Engineer: The target is a Cupin 2 conserved barrel domain-containing protein from Xanthomonadaceae, possibly just one domain of it: MTRFQLLAICLTATLATNAFAQDMAATAGDKARVVLDNARVRVIELNMPPGSSTGVHSHGDNLVVFLTGGSAVQTMADGTTKTIERKPGEVSWSDPVTHDTKNTGKSATRTLVIELKDAAP

The starting binder is a nanobody, numbered sequentially rather than by an antibody scheme: DVQLQASGGGSVQAGGSLRLSCVASQNILSFIMMGWYRQVPGSQRERVALIVLTNIEYAGSVEGRFTISRDNAKNSIYLQMNNLKPEDSAVYYCRAVNLRSYWGQGTQVTVSS

Co-folded model of the target and the binder:
Amino acid sequence: MTRFQLLAICLTATLATNAFAQDMAATAGDKARVVLDNARVRVIELNMPPGSSTGVHSHGDNLVVFLTGGSAVQTMADGTTKTIERKPGEVSWSDPVTHDTKNTGKSATRTLVIELKDAAP
Amino acid sequence: DVQLQASGGGSVQAGGSLRLSCVASQNILSFIMMGWYRQVPGSQRERVALIVLTNIEYAGSVEGRFTISRDNAKNSIYLQMNNLKPEDSAVYYCRAVNLRSYWGQGTQVTVSS
């Protein structure tokens, strides 16, 4: 006695889940505010209290404008760390990366993260 | 269309110096970033020295030995490489970024021990 009821279960197992790059606008929660998003750039204002972290996230090419100075530690995907010290008004460039950034300073930091988009013609 | 022409590579003994040049086909004040990357076979390109608006950044392995500079009148950036080490041997690429990224063809630097 053949039962066709088993075929429906097999169809539910085909959902492929793709790992997506983690977006800082989501992982940083209320510390991140999108202030511009167009076809060319997205600008995120980060306000990070002392000791807070962005969560693990990925970027393409971007630059960071340090509106305040600050100290941070970045933890890379392989577990290695990098110490960052910046003065107010500094601008830094970032190649594509997956990392977590923690404010290790005594004061809140405020930065603009300017993400570049490759615009199609 | 942006074109970048890199030059100045060559062979040198350890401890020697080289100066790389990169000439852009347009006004370099139009770029957010210009700089130098390098690549050895089998590895990803790695940053060496960048000018990002008013800021200069160096890879830790070259800080104190390499100096990046800009000449707006000549639409050029330069990399002065002093106290060269065999580990600095690579193809060096000039990069410029506005809302698109542009790469030069690369120039070979070979440092013999």
């Amino acid at each position: 006695m053949t039962r066709f009821q088993l075929l429906a279960i097999c169809l539910t197992a085909t959902l492929a889940t793709n790992a997506f790059a983690q977006d800082m606008a989501a992982t940083a929660g209320d510390k991140a505010r999108v202030v511009l998003d167009n076809a060319r750039v997205r600008v995120i204002e980060l306000n990070m209290p002392p000791g807070s972290s962005t969560g693990v996230h990925s970027h393409g090419d971007n630059l960071v404008v340090f509106l305040t100075g600050g100290s941070a530690v970045q933890t890379m995907a392989d577990g290695t760390t990098k110490t960052i010290e910046r003065k107010p008004g500094e601008v830094s460039w970032s190649d594509p990366v997956t990392h977590d950034t923690k404010n290790t300073g005594k004061s809140a930091t405020r930065t603009l993260v300017i993400e570049l988009k490759d615009a199609a013609p | 269309d942006v074109q970048l022409q890199a030059s100045g590579g060559g062979s040198v003994q350890a401890g020697g110096s080289l100066r790389l040049s990169c000439v852009a086909s347009q006004n370099i004040l139009s770029f957010i970033m210009m700089g130098w990357y390098r690549q050895v076979p089998g590895s990803q390109r790695e940053r060496v020295a960048l000018i990002v608006l008013t800021n200069i950044e160096y890879a830790g392995s070259v800080e104190g030995r390499f100096t990046i500079s800009r000449d707006n009148a000549k639409n050029s950036i330069y990399l002065q490489m002093n106290n060269l080490k065999p580990e600095d041997s690579a193809v060096y690429y000039c990069r410029a970024v506005n809302l698109r990224s542009y790469w030069g063809q690369g120039t070979q630097v070979t440092v013999s021990s």

How does it sit?

Analyst: The structures and binding outcomes here all come from computer prediction, not measurement. The binder's CDR2 lies along the target's V91–W93 strand, with N55 and E57 hydrogen bonding to its backbone. Binder residues M33, L50, V52 and V97 gather around target W93, and framework Y37 and R47 hydrogen bond to that residue. In CDR3, R95 forms salt bridges with target D61 and D95. This design is our first reference, the running best on which each edit is made.

Engineer: The first step is S101T, at a CDR3 serine with no stable target contact. Would you expect it to destabilise the complex?

Analyst: No, predicted stability stays about the same. The threonine doesn't engage the target either, so its extra methyl probably matters little. The reference stands.

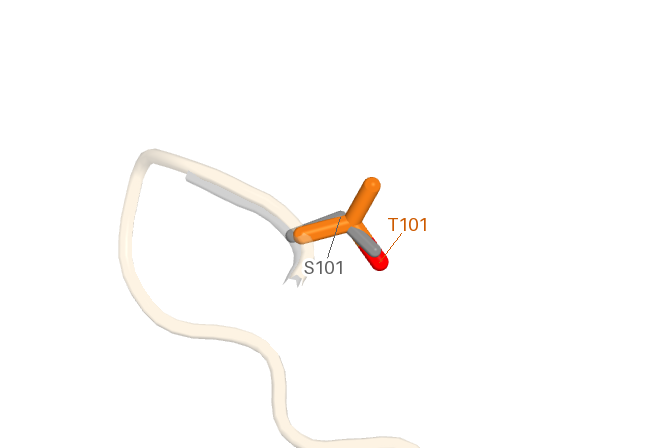
S101T, with the old side chain gray and the new one orange; target residues, blue in these close-ups, are too distant to appear. These views use one predicted model apiece and draw its polar contacts as dashes; the discussion ignores those that don't recur across predictions.

Engineer: L29R replaces a CDR1 leucine that also lacks a steady contact. Does this variant outperform the reference?

Analyst: Yes, it is predicted to bind better and becomes the reference. The arginine has no lasting contact itself. Elsewhere, binder V52 gains packing on target S92, I32 leaves target L116, and R47 nears the like-charged target K82. These shifts don't clearly explain the gain.

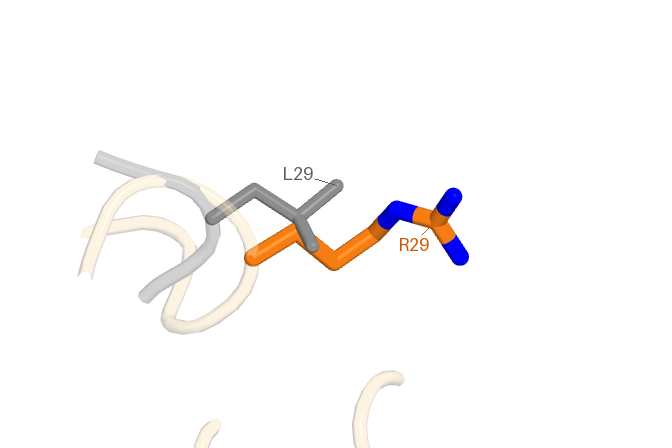
L29R, with no target residue near enough to draw.

Engineer: N98, in CDR3, only grazes target L116. Is binding gained or reduced with N98W?

Analyst: Reduced, in the prediction, so N98 stays. The tryptophan finds no stable partner, and binder V52 loses its packing on target V91 and S92. The bulky ring may shift how the binder sits.

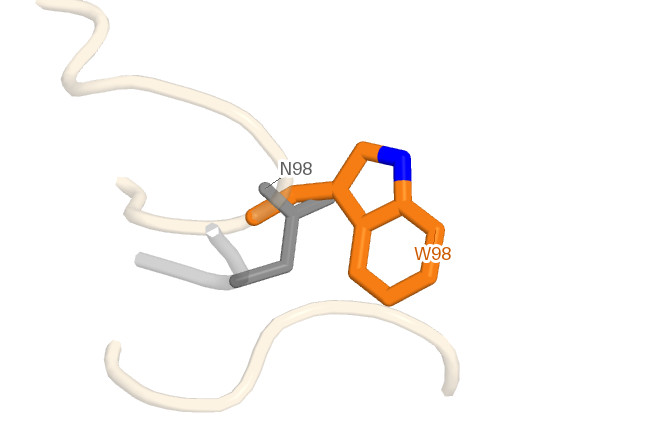
N98W, with no target residue within drawing range.

Engineer: V52, in CDR2, rests against target V91, S92 and W93. Should V52T destabilise the complex?

Analyst: No, the complex is likely stabilised, and this is the new reference. Threonine is about valine's size, but adds a hydroxyl. Both T52 and the binder's T54 now hydrogen bond to the target's V91 backbone. That probably outweighs losing L53's packing on V91 and E57's bond to the W93 backbone.

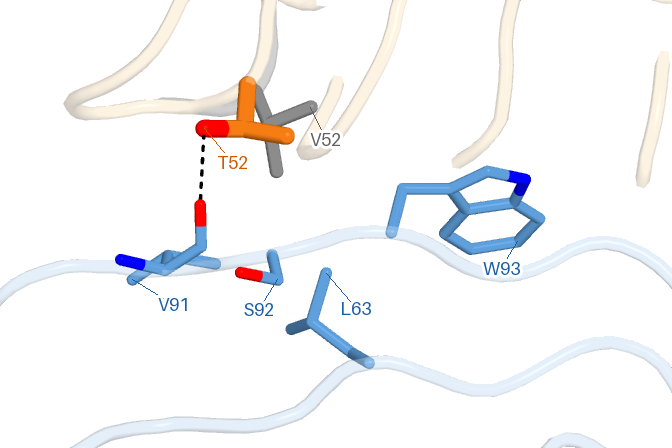
V52T beside target L63, V91, S92 and W93.

Engineer: S101 still has no steady contact. On this reference, does S101T come out ahead?

Analyst: No, the two are predicted to perform alike, and serine stays. T101 just brushes target D61 and D118, apparently too lightly to matter, while binder I32 loses contact with target L63.

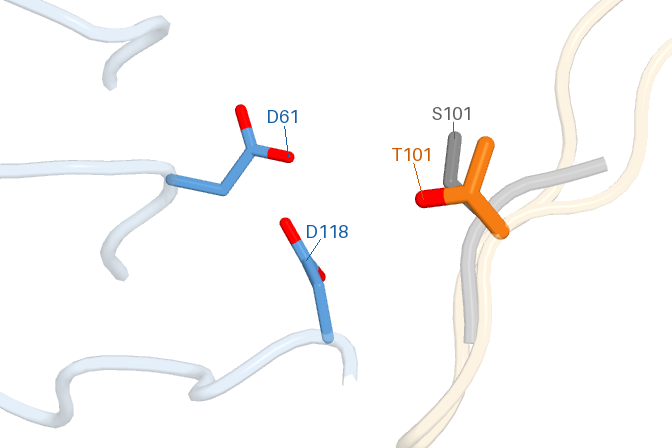
S101T near target D61 and D118.

Engineer: N55, in CDR2, lies against target E90 and hydrogen bonds to the V91 backbone. Does N55A gain or lose binding?

Analyst: Predicted binding falls sharply, so N55 is kept. Alanine hardly reaches either residue, and binder T52 stops packing on V91. Removing the amide probably costs an anchor on the strand.

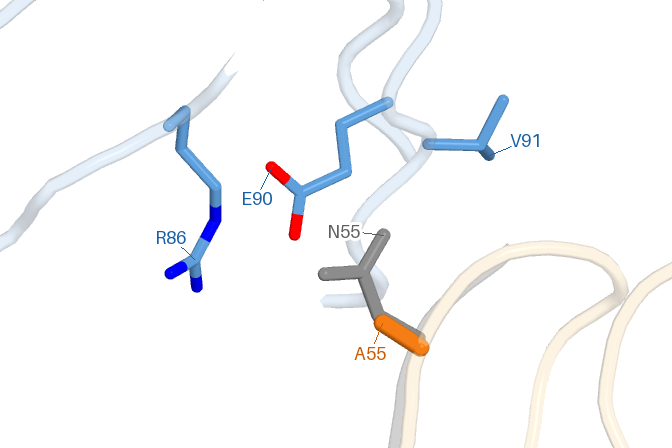
N55A with target R86, E90 and V91.

Engineer: Binder T52 bonds to the target's V91 backbone and contacts V91 and S92. Would T52Y destabilise the complex?

Analyst: Yes, the complex is likely much less stable, and T52 remains. Tyrosine keeps those contacts and adds target W93, but binder T54 loses its V91 bond and N55 its packing on E90. The large ring seems to displace its neighbours.

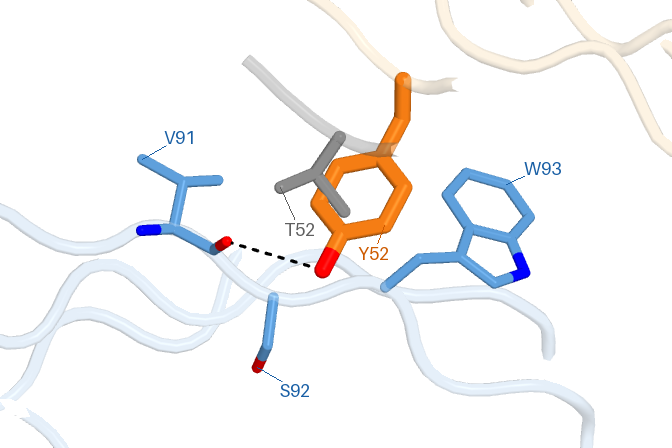
T52Y against target V91, S92 and W93.

Engineer: N55D puts a charge on the binder residue that meets target E90 and the V91 backbone. Does it beat the reference?

Analyst: No, it is predicted to bind far worse and is dropped. Aspartate forms a salt bridge with target R86 but gives up both original contacts, and binder R47 loses its bond to the target's W93 backbone. Aspartate's side chain cannot donate a hydrogen bond, and E90 may repel it.

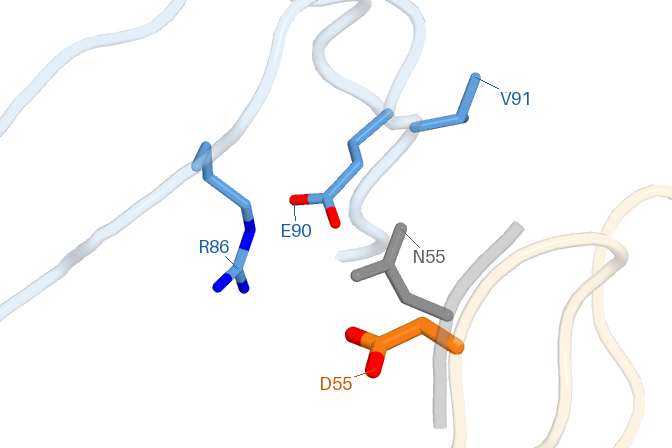
N55D among target R86, E90 and V91.

Engineer: In the current reference, E57 of CDR2 forms a salt bridge with target R86. Is binding gained or reduced with E57Y?

Analyst: Greatly reduced, by prediction, so E57 stays. No reliable binding arrangement emerges, which leaves the new contacts unknown. Losing the charge pair is a plausible cause.

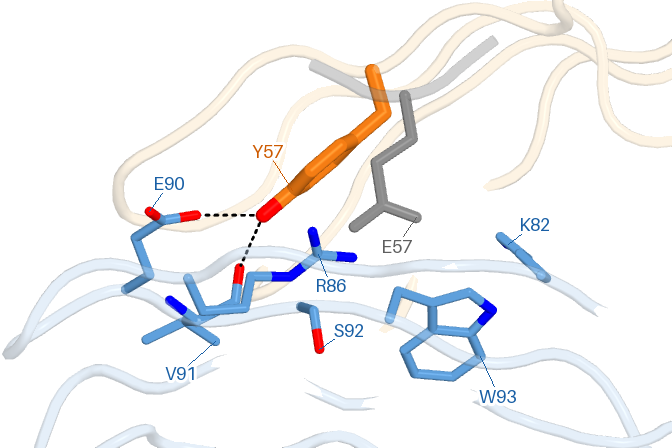
E57Y with nearby target residues, including K82, R86 and W93.

Engineer: E57I swaps that same partner of target R86 for a branched hydrophobic residue. Would you expect destabilisation?

Analyst: Yes, a large one is predicted, and the edit is dropped. Again the binder can't be placed with confidence. Isoleucine cannot pair with arginine, and its bulk may be unwelcome there.

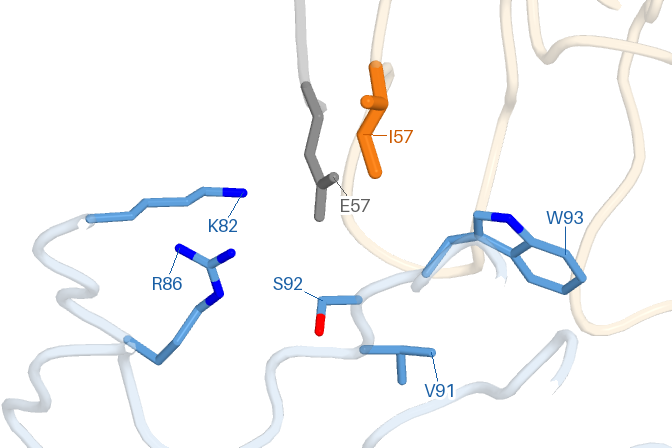
E57I near target K82, R86 and V91–W93.

Engineer: T54, in CDR2, sits against target E90 and bonds to the V91 backbone. Does T54M outperform the reference?

Analyst: No, its predicted binding is far weaker, so T54 stays. Methionine only packs on V91, and binder T52 and R47 also lose their bonds to the target backbone. A long side chain without a hydroxyl apparently can't support this network.

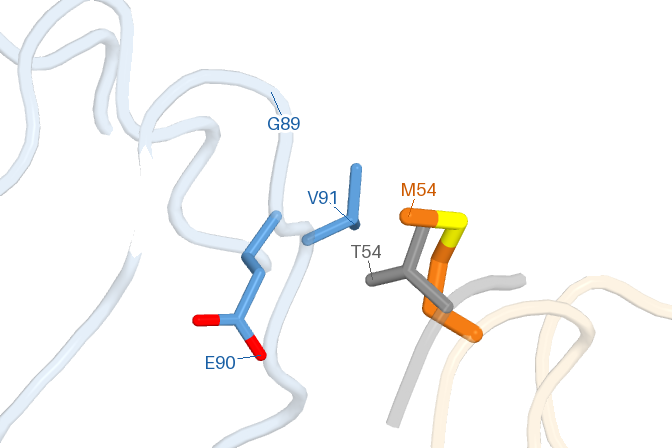
T54M beside target G89, E90 and V91.

Engineer: The binder's R95 bridges target D61 and D95. Does R95H raise or lower binding?

Analyst: It lowers predicted binding steeply, and arginine is retained. The variant has no trustworthy placement on the target. Histidine is shorter and mostly neutral, so it probably cannot hold both aspartates.

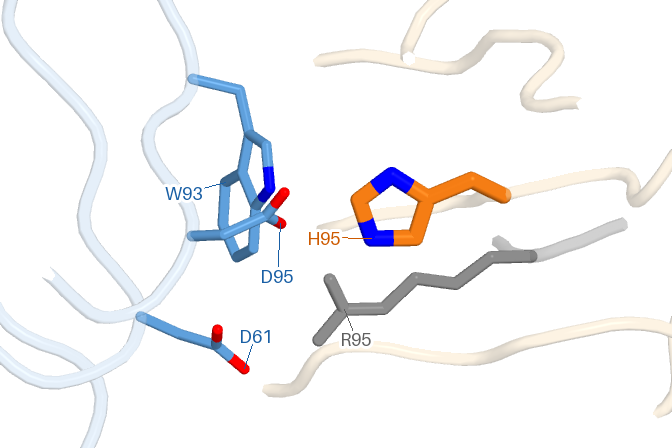
Binder edit R95H with target D61, W93 and D95.

Engineer: N55K puts a positive charge where the binder's asparagine meets target E90 and the V91 backbone. Is that destabilising?

Analyst: Yes, the complex is likely strongly destabilised, so the reference holds. Lysine makes a salt bridge with E90, but approaches the positive target R86. Both it and binder T52 lack the V91 bond, and the new charge pair seems a poor substitute.

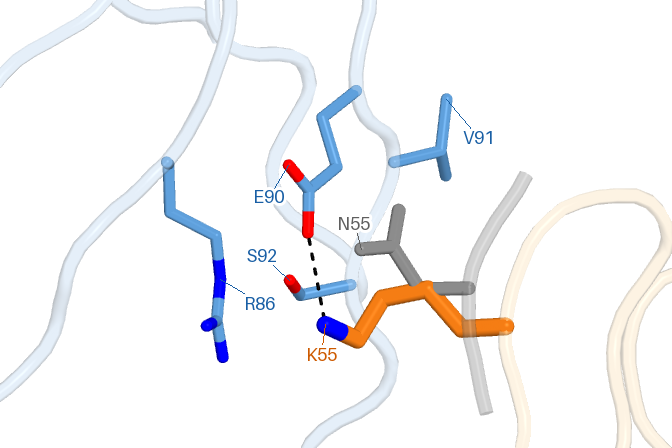
N55K among target R86, E90, V91 and S92.

Engineer: V97, in CDR3, leans on target W93. Does V97L do better than the reference?

Analyst: No, it is predicted to do far worse, and V97 stays. No dependable bound arrangement is found, so contacts can't explain it. Perhaps the space beside W93 is too tight for one more carbon.

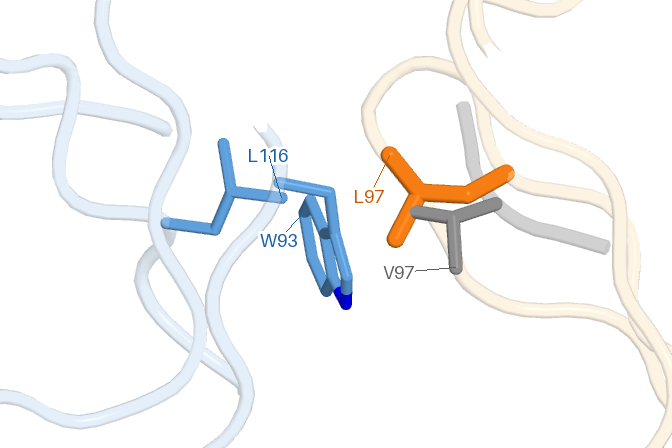
V97L near target W93 and L116.

Engineer: N55Q keeps the binder's amide at target E90 and the V91 backbone, but on a longer arm. Is binding gained or reduced?

Analyst: Predicted binding is much reduced, so N55 remains. Glutamine only skims target V91, S92 and W93, and binder T52 and R47 lose their backbone bonds. All four replacements for N55 forfeit its V91 bond, suggesting that both the amide and its reach matter.

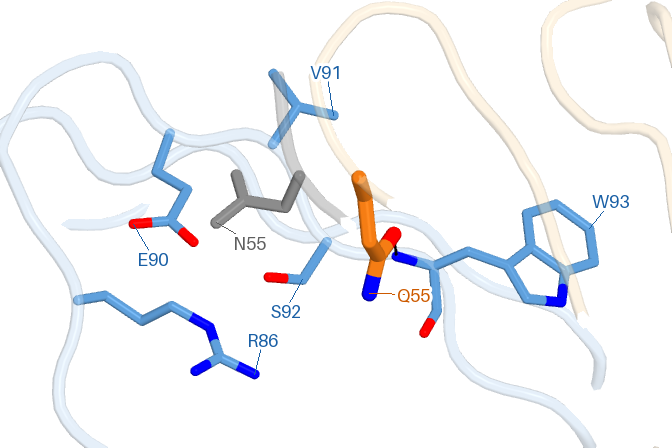
N55Q alongside target R86 and E90–W93.

Engineer: E57A trims the binder's partner for target R86 to a methyl group. Would that destabilise the complex?

Analyst: Yes, it is likely destabilised, though less than with tyrosine or isoleucine, and E57 is kept. Alanine makes no lasting contact, and binder R47 loses its bond to the target's W93 backbone. Losing the salt bridge seems costly, and a bulky replacement more so.

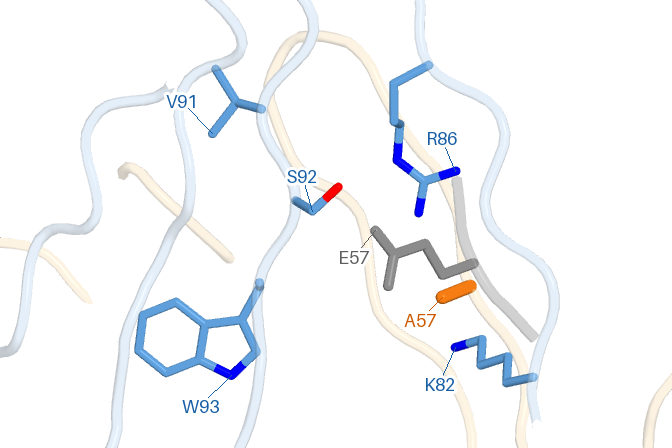
E57A with target K82, R86 and V91–W93.

Engineer: T54V keeps the shape of the binder residue that touches target E90 and bonds to the V91 backbone. Does it outperform the reference?

Analyst: No, it is expected to bind far worse and is dropped. Like methionine, valine only packs on V91, and the backbone bonds from binder T52 and R47 vanish. With size matched, the missing hydroxyl is the likely cause.

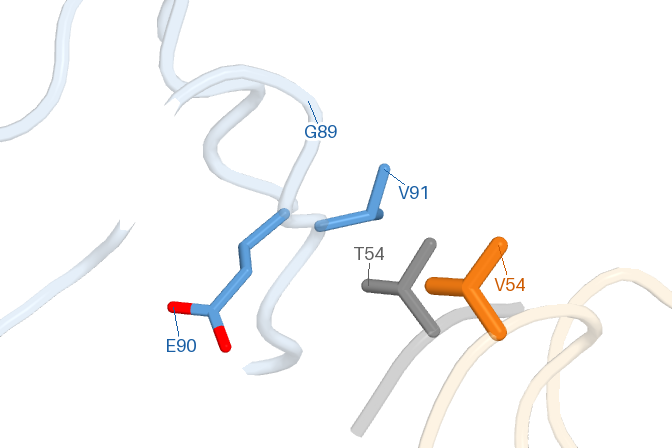
T54V beside target G89, E90 and V91.

Engineer: L50, in CDR2, lies against target W93. Is binding gained or reduced with L50W?

Analyst: Gained, in the prediction, making this the new reference. The new ring hardly touches W93. However, binder R47 trades its backbone bond for packing on target W93 and D95, so the benefit may come indirectly from repositioning that arginine.

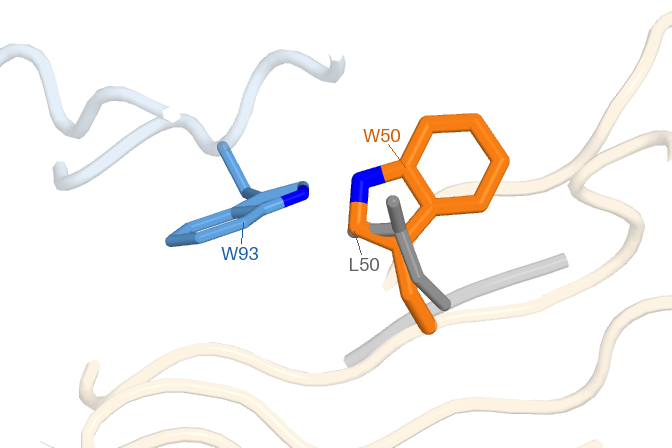
L50W next to target W93.

Engineer: Which design is best overall?

Analyst: L29R/L50W/V52T, which is predicted to bind far better than the start, though its modelled interface carries only moderate confidence. Its sequence is: DVQLQASGGGSVQAGGSLRLSCVASQNIRSFIMMGWYRQVPGSQRERVAWITLTNIEYAGSVEGRFTISRDNAKNSIYLQMNNLKPEDSAVYYCRAVNLRSYWGQGTQVTVSS

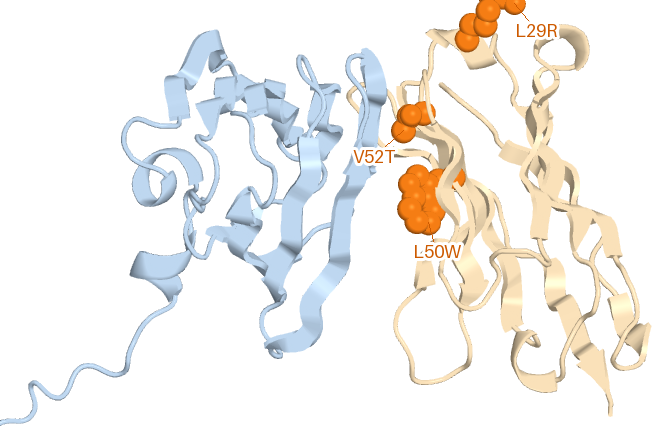
The final complex, with the target pale blue, the binder pale orange and the side chains that differ from the start as orange spheres.

Engineer: So what does this target want from a binder?

Analyst: The predictions favor compact polar side chains along its E90–W93 strand. Binder T52, T54 and N55 all hydrogen bond to the target's V91 backbone. They also favor complementary charges on either side: binder E57 for target R86, and binder R95 for target D61 and D95, with Y37 and R47 also engaging that last aspartate. Target W93 takes packing from binder M33, R47 and a small V97, while tryptophan is favored at 50, perhaps indirectly. Arginine is favored at 29 for unclear reasons, and serine or threonine serves equally at 101.

The predictions argue against enlarging binder positions 52, 97 or 98, removing the hydroxyl at 54, replacing N55, or giving up the charge at 57 or 95. An added contact or salt bridge doesn't appear to pay when it costs hydrogen bonds to the strand.